# Mutating an antibody Fv against a DUF433 protein

The target was a DUF433 domain-containing protein from Thermoleophilia.

Target sequence: MGRASRTFSARFAGDVVERLEARTDNKSALAERYVDEGMRMDDHPGITFRDGPAGRRAALAVGPDVWEVVSVLKSGEDSGAAAITGTAEYLQLDASQVRAAVGYYAVFQDEIDNWISRNRQEAEAAEAAWRREQALLS

Starting Fv, with heavy (HC) and light (LC) chains each numbered sequentially: VH: QVQLQESGPGLVKPSETLSLTCAVSGYSIKFGFTLGWIRQPPGKGLEWIGSINEYGNTKYNPSLKSRVTISVDTSKNQFSLKLSSVTAADTAVYYCAGKWWTDLKKDNWGQGTLVTVSS VL: QSVLTQPPSVSAAPGQKVTISCSGSSSNIGSYSVSWYQQLPGTAPKKLIYDNSKRPSGIPDRFSGSKSGTSATLGITGLQTGDEADYYCGTRDSKMNYVFGGGTKLEIK

Here is the predicted structure of the unmutated complex.
């Protein structure tokens, strides 16, 4: 289902508008992103957002991307509280950082599952290519 | 079918360094791993030596920690174990065991290699 | 002085069932997931159970695991002569080191 947009109007201080205009030719899109991400960060302490070659994604403020943490947790051999502890040990994080990533996942599951799926497919393709190289050289 | 194979000298003199290699076939370790070393003295139980993962998290058994180094060489698709200052008590079958990045629930173990510490 | 205590041996007849206990503490079994390993004579260990009670693919359901408090139990039903092996429990401790139990020899008589 496509999103139906609605008009939202607000007055900002002039210097805030100037800083926004200096960043983009599309103020509406960037303002929407800032508001949405600002609300997500308020709801999920310890989560931030970063740009990268594959796109903008949720990440631990200090640490890896949320999809990386969740991927390790799903792949691990533990469940419940032990899964939190095991994932934290594996990635050299605090348990609270892993819990923050899990809390974000609980709300934005499709977003994170899509990141996991894309990265898994890319890794599998690279592994398959490596196997074909090995077969040729043998 | 990932396979692991331990190799190294079967006989090591006391006070020298035991050095073993774990070679991995059927998987490129640059894609992610957890690798552990485990030993078993003849007729006795399993003893965990240590582990390393692709994030560089290295753990060693406290009883061996000052004498153990575990390392990885991704260009050779190999891991190594070094145990310094060996005595007869270090005589054991040495295993490497590893996990794929996509399924950390299932272990792959090498066949093991006996290392005897003797003059 | 194994941190995880297992009986040295157990025995049973073919077709029967056995349980193998693994006793630890709040700093290991009480806090972390337990795995069980089978070591057939002359072979490397093989994981039978992870996360207290789950089986890796390919492990038949006659192998089961459970945990209560600081103790874990491996159950084997429908015993076969091929089940004669040493069995080890394993888990992490509070410092994230890995520890094995002392092992239990299963004899099929």
């Amino acid at each position: 289902m496509g999103r139906a947009s609605r008009t939202f109007s607000a007055r900002f201080a002039g210097d805030v508008v100037e800083r926004l205009e200096a960043r983009t030719d599309n103020k509406s899109a960037l303002a929407e992103r800032y508001v949405d991400e600002g609300m997500r960060m308020d709801d999920h302490p310890g989560i931030t957002f970063r740009d990268g070659p594959a796109g903008r994604r949720a990440a631990l403020a200090v640490g890896p991307d949320v999809w990386e943490v969740v991927s390790v947790l799903k792949s691990g051999e533990d469940s419940g509280a032990a899964a939190i502890t095991g994932t934290a040990e594996y990635l050299q994080l605090d348990a609270s950082q892993v819990r923050a990533a899990v809390g974000y996942y609980a709300v934005f599951q499709d977003e994170i599952d899509n990141w996991i799926s894309r990265n898994r497919q890319e890794a599998e393709a690279a592994e398959a290519a490596w196997r074909r190289e090995q077969a040729l050289l043998s | 079918q990932v396979q692991l194979q331990e190799s190294g000298p079967g006989l090591v003199k006391p006070s020298e360094t035991l050095s073993l290699t774990c070679a991995v076939s059927g998987y490129s370790i640059k894609f992610g791993f957890t690798l552990g070393w485990i030993r078993q003295p003849p007729g006795k139980g399993l003893e965990w030596i240590g582990s390393i993962n692709e994030y560089g998290n290295t753990k060693y058994n406290p009883s061996l920690k000052s004498r153990v180094t575990i390392s990885v060489d991704t260009s050779k698709n190999q891991f190594s174990l070094k145990l310094s200052s060996v005595t007869a008590a270090d005589t054991a079958v040495y295993y490497c065991a590893g996990k794929w990045w996509t399924d950390l629930k299932k272990d792959n173990w090498g066949q093991g290699t006996l290392v005897t510490v003797s003059s | 002085q194994s941190v995880l205590t297992q009986p040295p041996s157990v025995s049973a007849a073919p077709g029967q069932k056995v349980t193998i206990s693994c006793s630890g503490s709040s700093s290991n079994i009480g806090s972390y997931s337990v795995s069980w390993y089978q070591q057939l004579p002359g072979t490397a260990p093989k994981k039978l159970i992870y996360d207290n009670s789950k089986r890796p693919s390919g492990i038949p359901d006659r192998f089961s695991g459970s945990k209560s408090g600081t103790s874990a139990t491996l159950g084997i039903t429908g015993l076969q002569t091929g089940d004669e092996a040493d069995y080890y429990c394993g888990t992490r401790d509070s410092k994230m080191n890995y520890v094995f139990g002392g092992g239990t020899k299963l004899e099929i008589k």

All structures and binding effects below were computed, not measured.

## LC Asp51→Ser

LC Asp51, in CDR-L2, lay against target Glu77 and Asp78 and hydrogen-bonded to target Ser79. The predicted verdict on serine was improved binding, and this mutant became the reference for further mutations.

LC Ser51 hydrogen-bonded to the backbone of target Glu77. Nearby, LC Tyr32 met target Ala82, and the LC Ser33 backbone bonded to target Asp78. Removing a negative charge beside this acidic loop probably relieved repulsion.

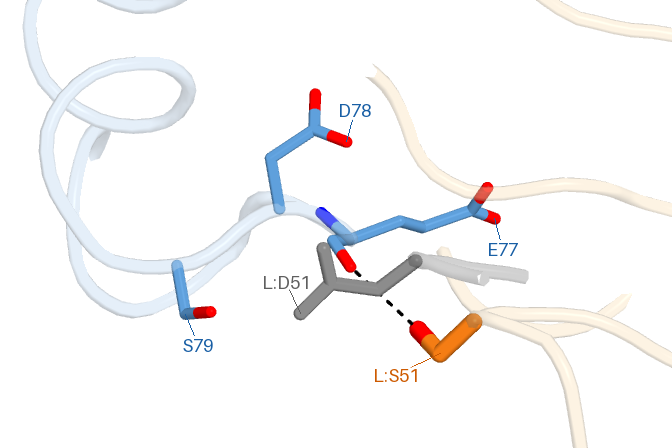
LC Asp51→Ser, with the old side chain gray, the new one orange, and target Glu77, Asp78 and Ser79 blue. Throughout, dashed lines are the polar contacts of just the one model drawn; the description keeps to bonds found in a majority of the models.

## HC Phe31→Tyr and LC Tyr32→Lys

HC Phe31 (CDR-H1) rested on target Ala126, Glu127 and Trp130, and LC Tyr32 (CDR-L1) on target Ala82. By the model's reckoning, the mutant was a far weaker binder than the reference, and it was dropped.

HC Tyr31 no longer reached target Trp130, LC Lys32 only grazed target Asp78, and LC Ser51 lost its hydrogen bond. Both mutations brought more polar groups to sites facing alanines, so either could have been costly.

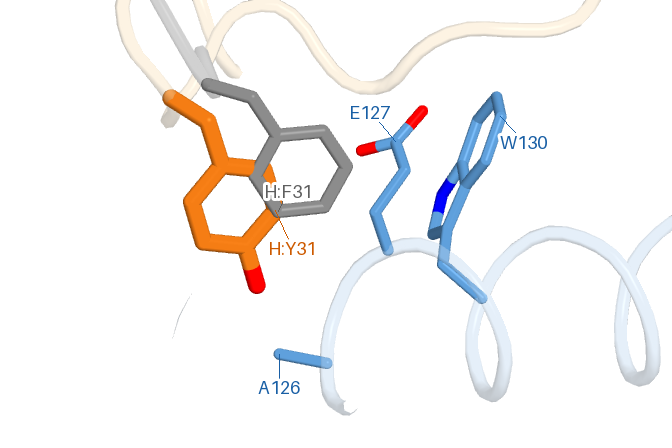
HC Phe31→Tyr with target Ala126, Glu127 and Trp130.

## HC Tyr27→Phe and LC Ser33→Asn

HC Tyr27 (CDR-H1) brushed target Glu127, Trp130 and Arg131, while LC Ser33 (CDR-L1) hydrogen-bonded to target Asp78. The pair was predicted to leave the Fv binding about as tightly, so the reference stayed.

HC Phe27 settled against target Glu127, and LC Asn33 bonded to target Glu77 and Asp78, apparently filling serine's polar role. HC Phe31 lost target Trp130, suggesting that this contact was dispensable.

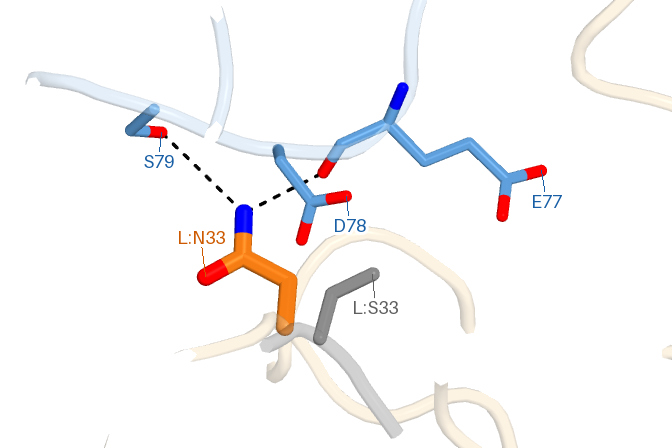
LC Ser33→Asn beside target Glu77, Asp78 and Ser79.

## HC Ser28→Pro and HC Gly56→Ala

HC Ser28 (CDR-H1) sat against target Trp130, and HC Gly56 (CDR-H2) skimmed target Gln92. For modelled binding, the pair was harmful, and it was discarded.

HC Pro28 contacted target Glu127 and Trp130, while HC Ala56 found no lasting partner. Adding proline and removing glycine both restrict the backbone, which may have strained either loop.

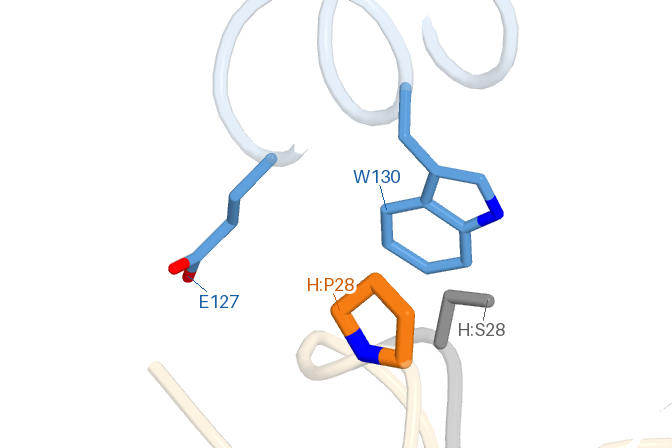
HC Ser28→Pro with target Glu127 and Trp130.

## LC Ser53→Asn

LC Ser53, in CDR-L2, had no stable contact with the target. The mutation was computed to be neutral and was not kept. Asparagine found no partner either, as seemed reasonable for a mild polar swap outside the contact surface.

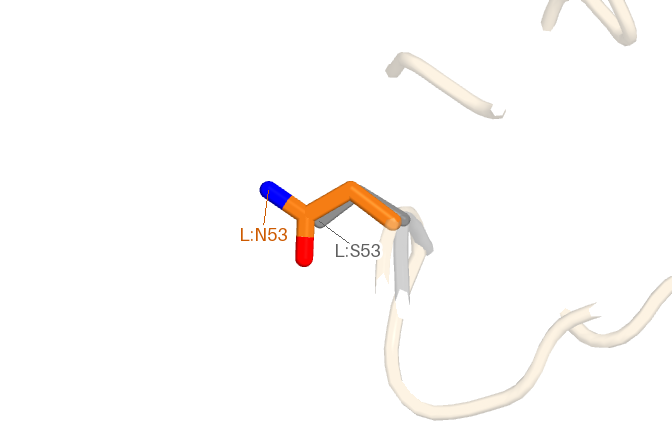
LC Ser53→Asn, with no target residue near enough to draw.

## HC Leu104→Ser and LC Tyr32→Phe

HC Leu104 (CDR-H3) leaned on target Ser75, and LC Tyr32 on target Ala82. Against the reference, the predicted advantage went to the mutant, and both mutations were carried forward.

LC Phe32 still covered target Ala82, so the hydroxyl appeared unnecessary. HC Ser104 made no persistent contact in this model. A less polar ring against alanine, or the removal of leucine from a polar spot, could have helped, but the two effects were not separated.

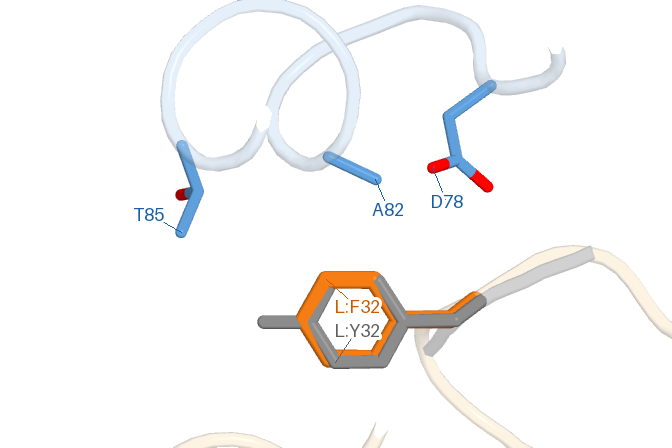
LC Tyr32→Phe with target Asp78, Ala82 and Thr85.

## HC Lys105→Tyr and LC Phe32→Asn

HC Lys105 (CDR-H3) had no regular partner in the reference, whereas LC Phe32 covered target Ala82. The computed verdict was reduced binding, and neither mutation was kept.

HC Tyr105 was also unengaged, and LC Asn32 only brushed target Asp78 and Ala82. Lost aromatic packing was the likelier cause, despite a salt bridge gained between HC Lys59 and target Glu89.

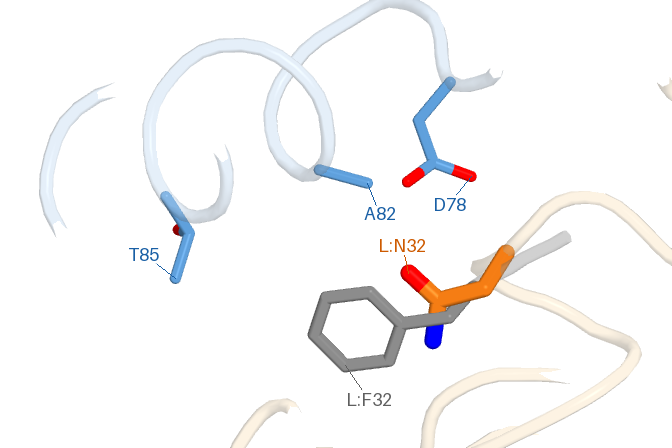
LC Phe32→Asn near target Asp78, Ala82 and Thr85.

## HC Tyr27→Met and HC Asn57→Ser

HC Tyr27 lightly touched target Glu127 and Trp130. HC Asn57 (CDR-H2) hydrogen-bonded to the target's Gln92 and Tyr90 backbone. The model rated the mutant about as good a binder as the reference, which was retained.

HC Ser57 lost those bonds but stayed against target Gln92. HC Met27 packed against target Glu127, to which HC Ser28 now hydrogen-bonded. Gains and losses may have cancelled.

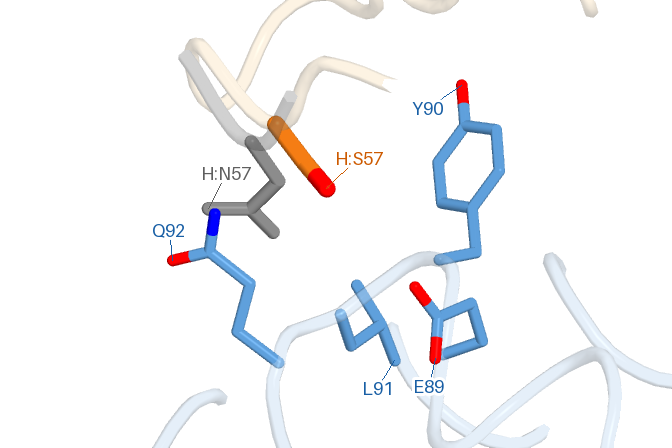
HC Asn57→Ser with target Glu89, Tyr90, Leu91 and Gln92.

## LC Ser51→Asp

This reversion replaced the serine that bonded to the backbone of target Glu77. It was predicted to leave the Fv binding less tightly, and serine stayed.

LC Asp51 lost the bond and scarcely reached target Glu77, supporting the inference that the acidic loop disfavored a carboxylate here.

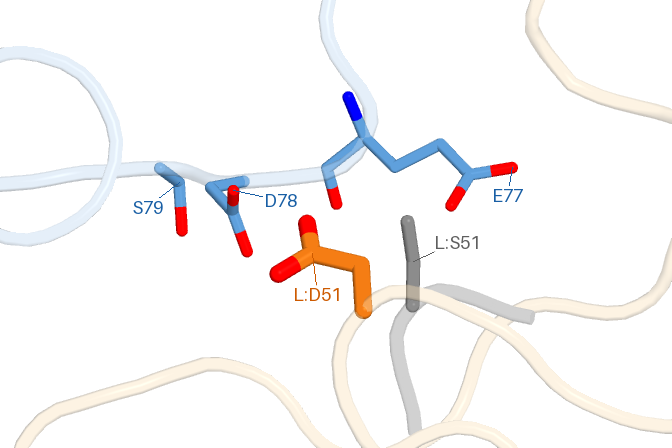
LC Ser51→Asp beside target Glu77, Asp78 and Ser79.

## HC Asn57→Phe

HC Asn57 made hydrogen bonds to target Tyr90 and Gln92. For predicted binding, phenylalanine was inconsequential, and it was not adopted. The ring lay against target Leu91 and Gln92, perhaps making up in packing what it lost in polar bonds.

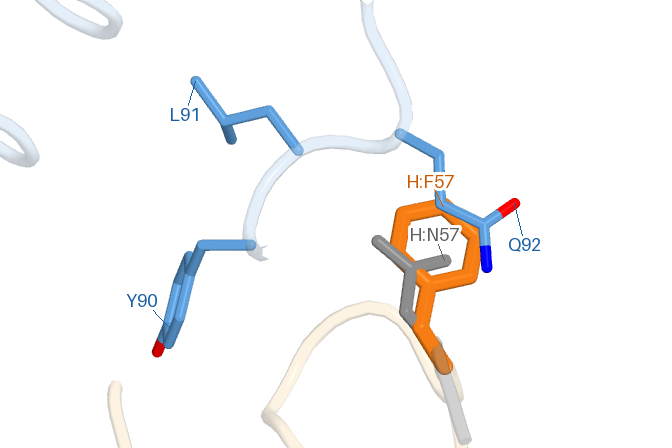
HC Asn57→Phe with target Tyr90, Leu91 and Gln92.

## HC Phe33→Tyr

HC Phe33 (CDR-H1) bonded through its backbone to target Tyr90. The modelled effect was neutral, and the reference stood.

The bond survived, presumably because it did not depend on the side chain. Elsewhere, HC Tyr55 gained a hydrogen bond to target Glu68, while LC Met96 left target Thr85.

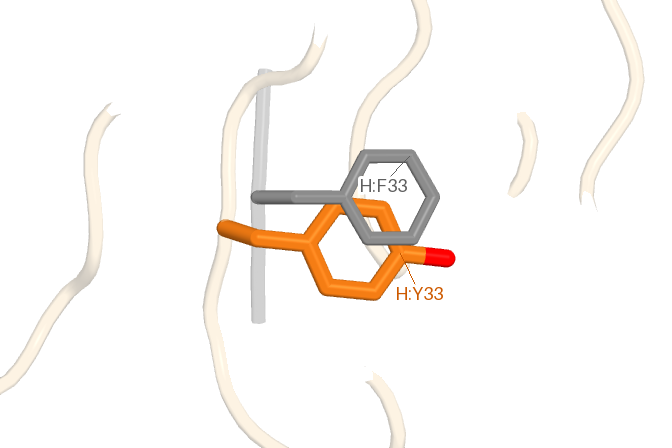
HC Phe33→Tyr, with no target residue within drawing range.

## HC Trp101→Asp

HC Trp101 (CDR-H3) lay against target Arg120 and Ala123. The computed comparison with the reference was a tie, and tryptophan stayed.

HC Asp101 only grazed target Arg120. The contacts did not explain why losing so large a ring was tolerated.

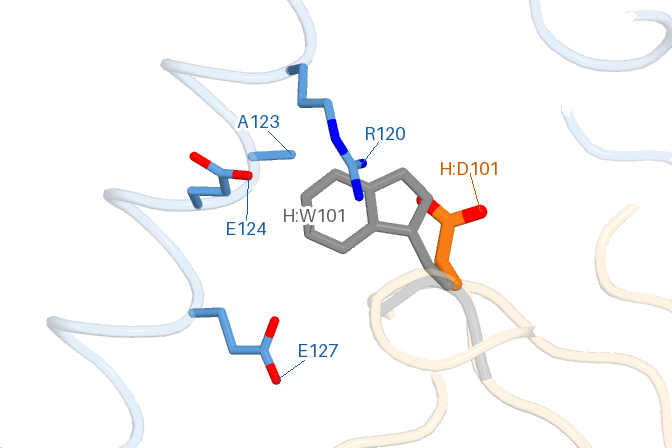
HC Trp101→Asp with target Arg120, Ala123, Glu124 and Glu127.

## HC Phe33→Tyr, LC Ser51→Asp and LC Arg92→Lys

HC Phe33 bonded to target Tyr90 and LC Ser51 to target Glu77, while LC Arg92 (CDR-L3) had no stable partner in the reference. The predicted verdict was reduced binding, and the mutant was set aside.

HC Tyr33 kept its backbone bond and LC Lys92 formed a salt bridge with target Asp78, but LC Asp51 lost its hydrogen bond. That aspartate, already unfavorable alone, probably dominated.

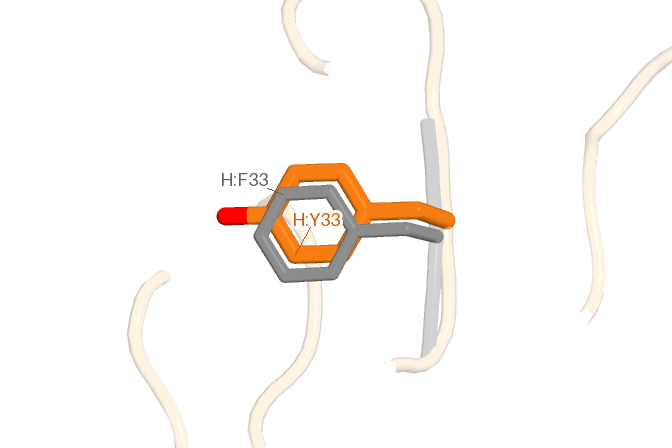
HC Phe33→Tyr in the triple mutant, with no target residue close enough to show.

## HC Phe33→Tyr, HC Glu54→Ala and LC Ser51→Asp

HC Phe33 and HC Glu54 (CDR-H2) both hydrogen-bonded to target Tyr90, and LC Ser51 to target Glu77. By the model's reckoning, the mutant bound about as well as the reference and did not replace it.

HC Ala54 bonded to target Tyr90 through its backbone, HC Tyr33 packed against target Ser75 and Tyr90, and LC Asp51 rested on target Glu77. Since the tyrosine alone had been neutral, alanine may have offset the aspartate's cost.

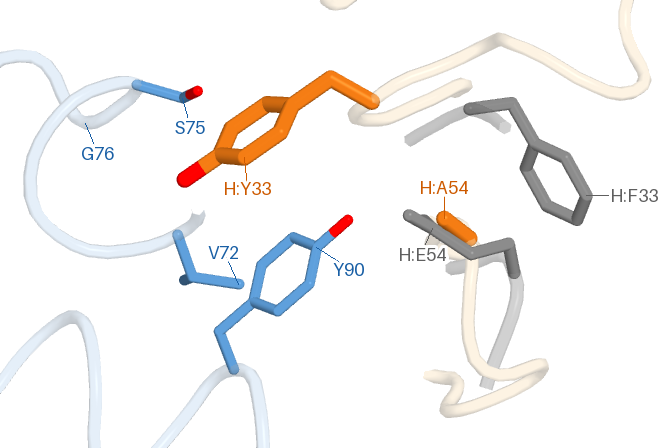
HC Phe33→Tyr and HC Glu54→Ala with target Val72, Ser75, Gly76 and Tyr90.

## HC Phe31→Ile, LC Phe32→Tyr and LC Ser33→His

HC Phe31 contacted target Ala126, Glu127 and Trp130, LC Phe32 covered target Ala82, and LC Ser33 bonded to target Glu77 and Asp78. The mutations were predicted to leave the Fv binding far less tightly and were rejected.

No reliable bound arrangement emerged, so new contacts could not be read. LC Tyr32 had been tolerated earlier, which cast suspicion on the lost HC ring or the bulkier histidine.

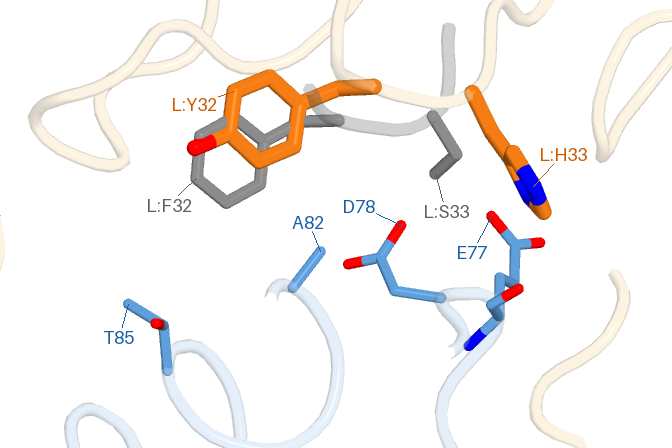
LC Ser33→His and LC Phe32→Tyr with target Glu77, Asp78, Ala82 and Thr85.

## HC Glu54→Gln, HC Thr102→Asp and LC Arg92→Lys

HC Glu54 bonded to and lay against target Tyr90, HC Thr102 (CDR-H3) touched target Glu127, and LC Arg92 was unengaged. For computed binding, the set was inconsequential, and it was not kept.

HC Gln54 retained the hydrogen bond, LC Lys92 paired with target Asp78, and HC Asp102 lost contact. An acid near target Glu127 may have cancelled any benefit from the salt bridge.

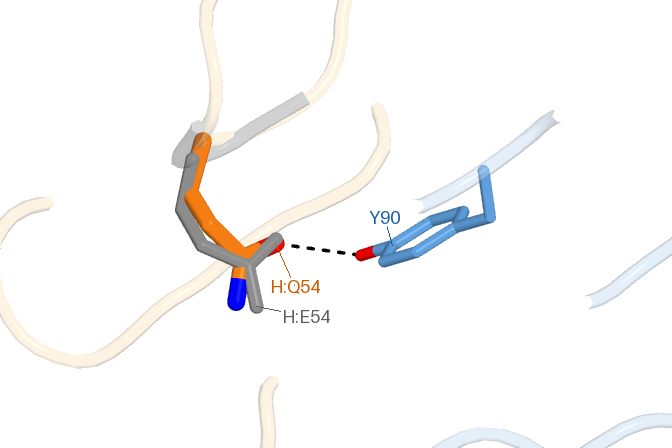
HC Glu54→Gln beside target Tyr90.

## HC Thr34→Asp, HC Glu54→Ala and LC Arg92→Lys

HC Thr34 (CDR-H1) skimmed target Tyr90, HC Glu54 bonded to it, and LC Arg92 lacked a steady partner. The predicted advantage went to the mutant, which became the reference.

HC Asp34 still only skimmed target Tyr90, HC Ala54 bonded to it through the backbone, and LC Lys92 bridged to target Asp78. HC Phe33 gained target Val72, HC Tyr27 gained target Glu127, and HC Phe31 traded target Trp130 for Ala123. The small alanine may have let CDR-H1 settle closer, though no mutation was tested alone.

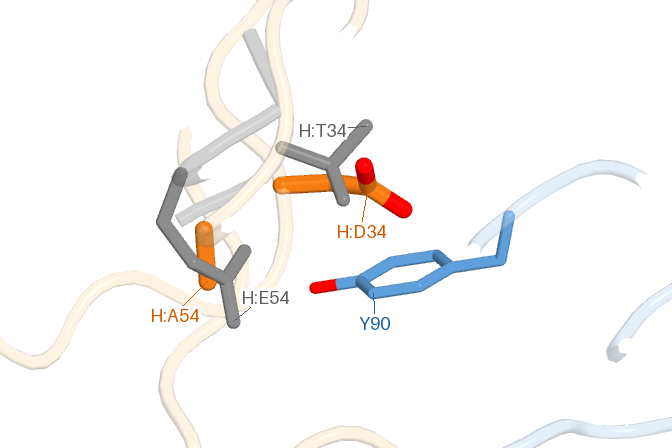
HC Glu54→Ala and HC Thr34→Asp with target Tyr90.

## Final design

The best design carried HC Thr34→Asp, Glu54→Ala and Leu104→Ser, with LC Tyr32→Phe, Asp51→Ser and Arg92→Lys. It was predicted to bind far better than the starting Fv, with a confidently modelled interface.

Final sequence: VH: QVQLQESGPGLVKPSETLSLTCAVSGYSIKFGFDLGWIRQPPGKGLEWIGSINAYGNTKYNPSLKSRVTISVDTSKNQFSLKLSSVTAADTAVYYCAGKWWTDSKKDNWGQGTLVTVSS VL: QSVLTQPPSVSAAPGQKVTISCSGSSSNIGSFSVSWYQQLPGTAPKKLIYSNSKRPSGIPDRFSGSKSGTSATLGITGLQTGDEADYYCGTKDSKMNYVFGGGTKLEIK

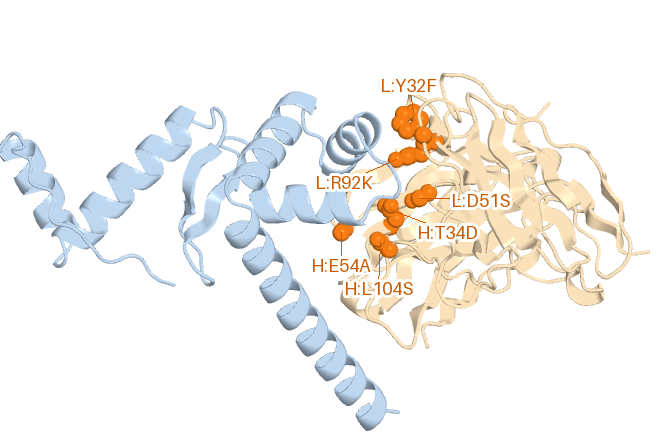
The final complex, with the target pale blue, the Fv pale orange and side chains changed from the start as orange spheres.

## What the predictions favored

Around target Glu77 and Asp78, the predictions favored small hydrogen-bonding residues and positive charges. In the final model, LC Ser33, Ser35 and Ser51 supplied hydrogen bonds, while HC Lys99, LC Lys47 and LC Lys92 supplied salt bridges. Serine in place of LC Asp51 was the only gain traced to a single mutation.

Against the target's helices, the favored design used aromatic rings: HC Phe31 on target Ala123, Ala126 and Glu127, LC Phe32 on target Ala82, and HC Phe33 and Tyr55 around target Tyr90, with a small HC Ala54 alongside. HC positions 27, 57 and 101 tolerated quite different side chains.

The clearest thing to avoid was aspartate at LC 51. On the less direct evidence of combined mutations, the predictions also disfavored replacing HC Phe31, putting lysine or asparagine at LC 32 or histidine at LC 33, and pairing HC Pro28 with HC Ala56.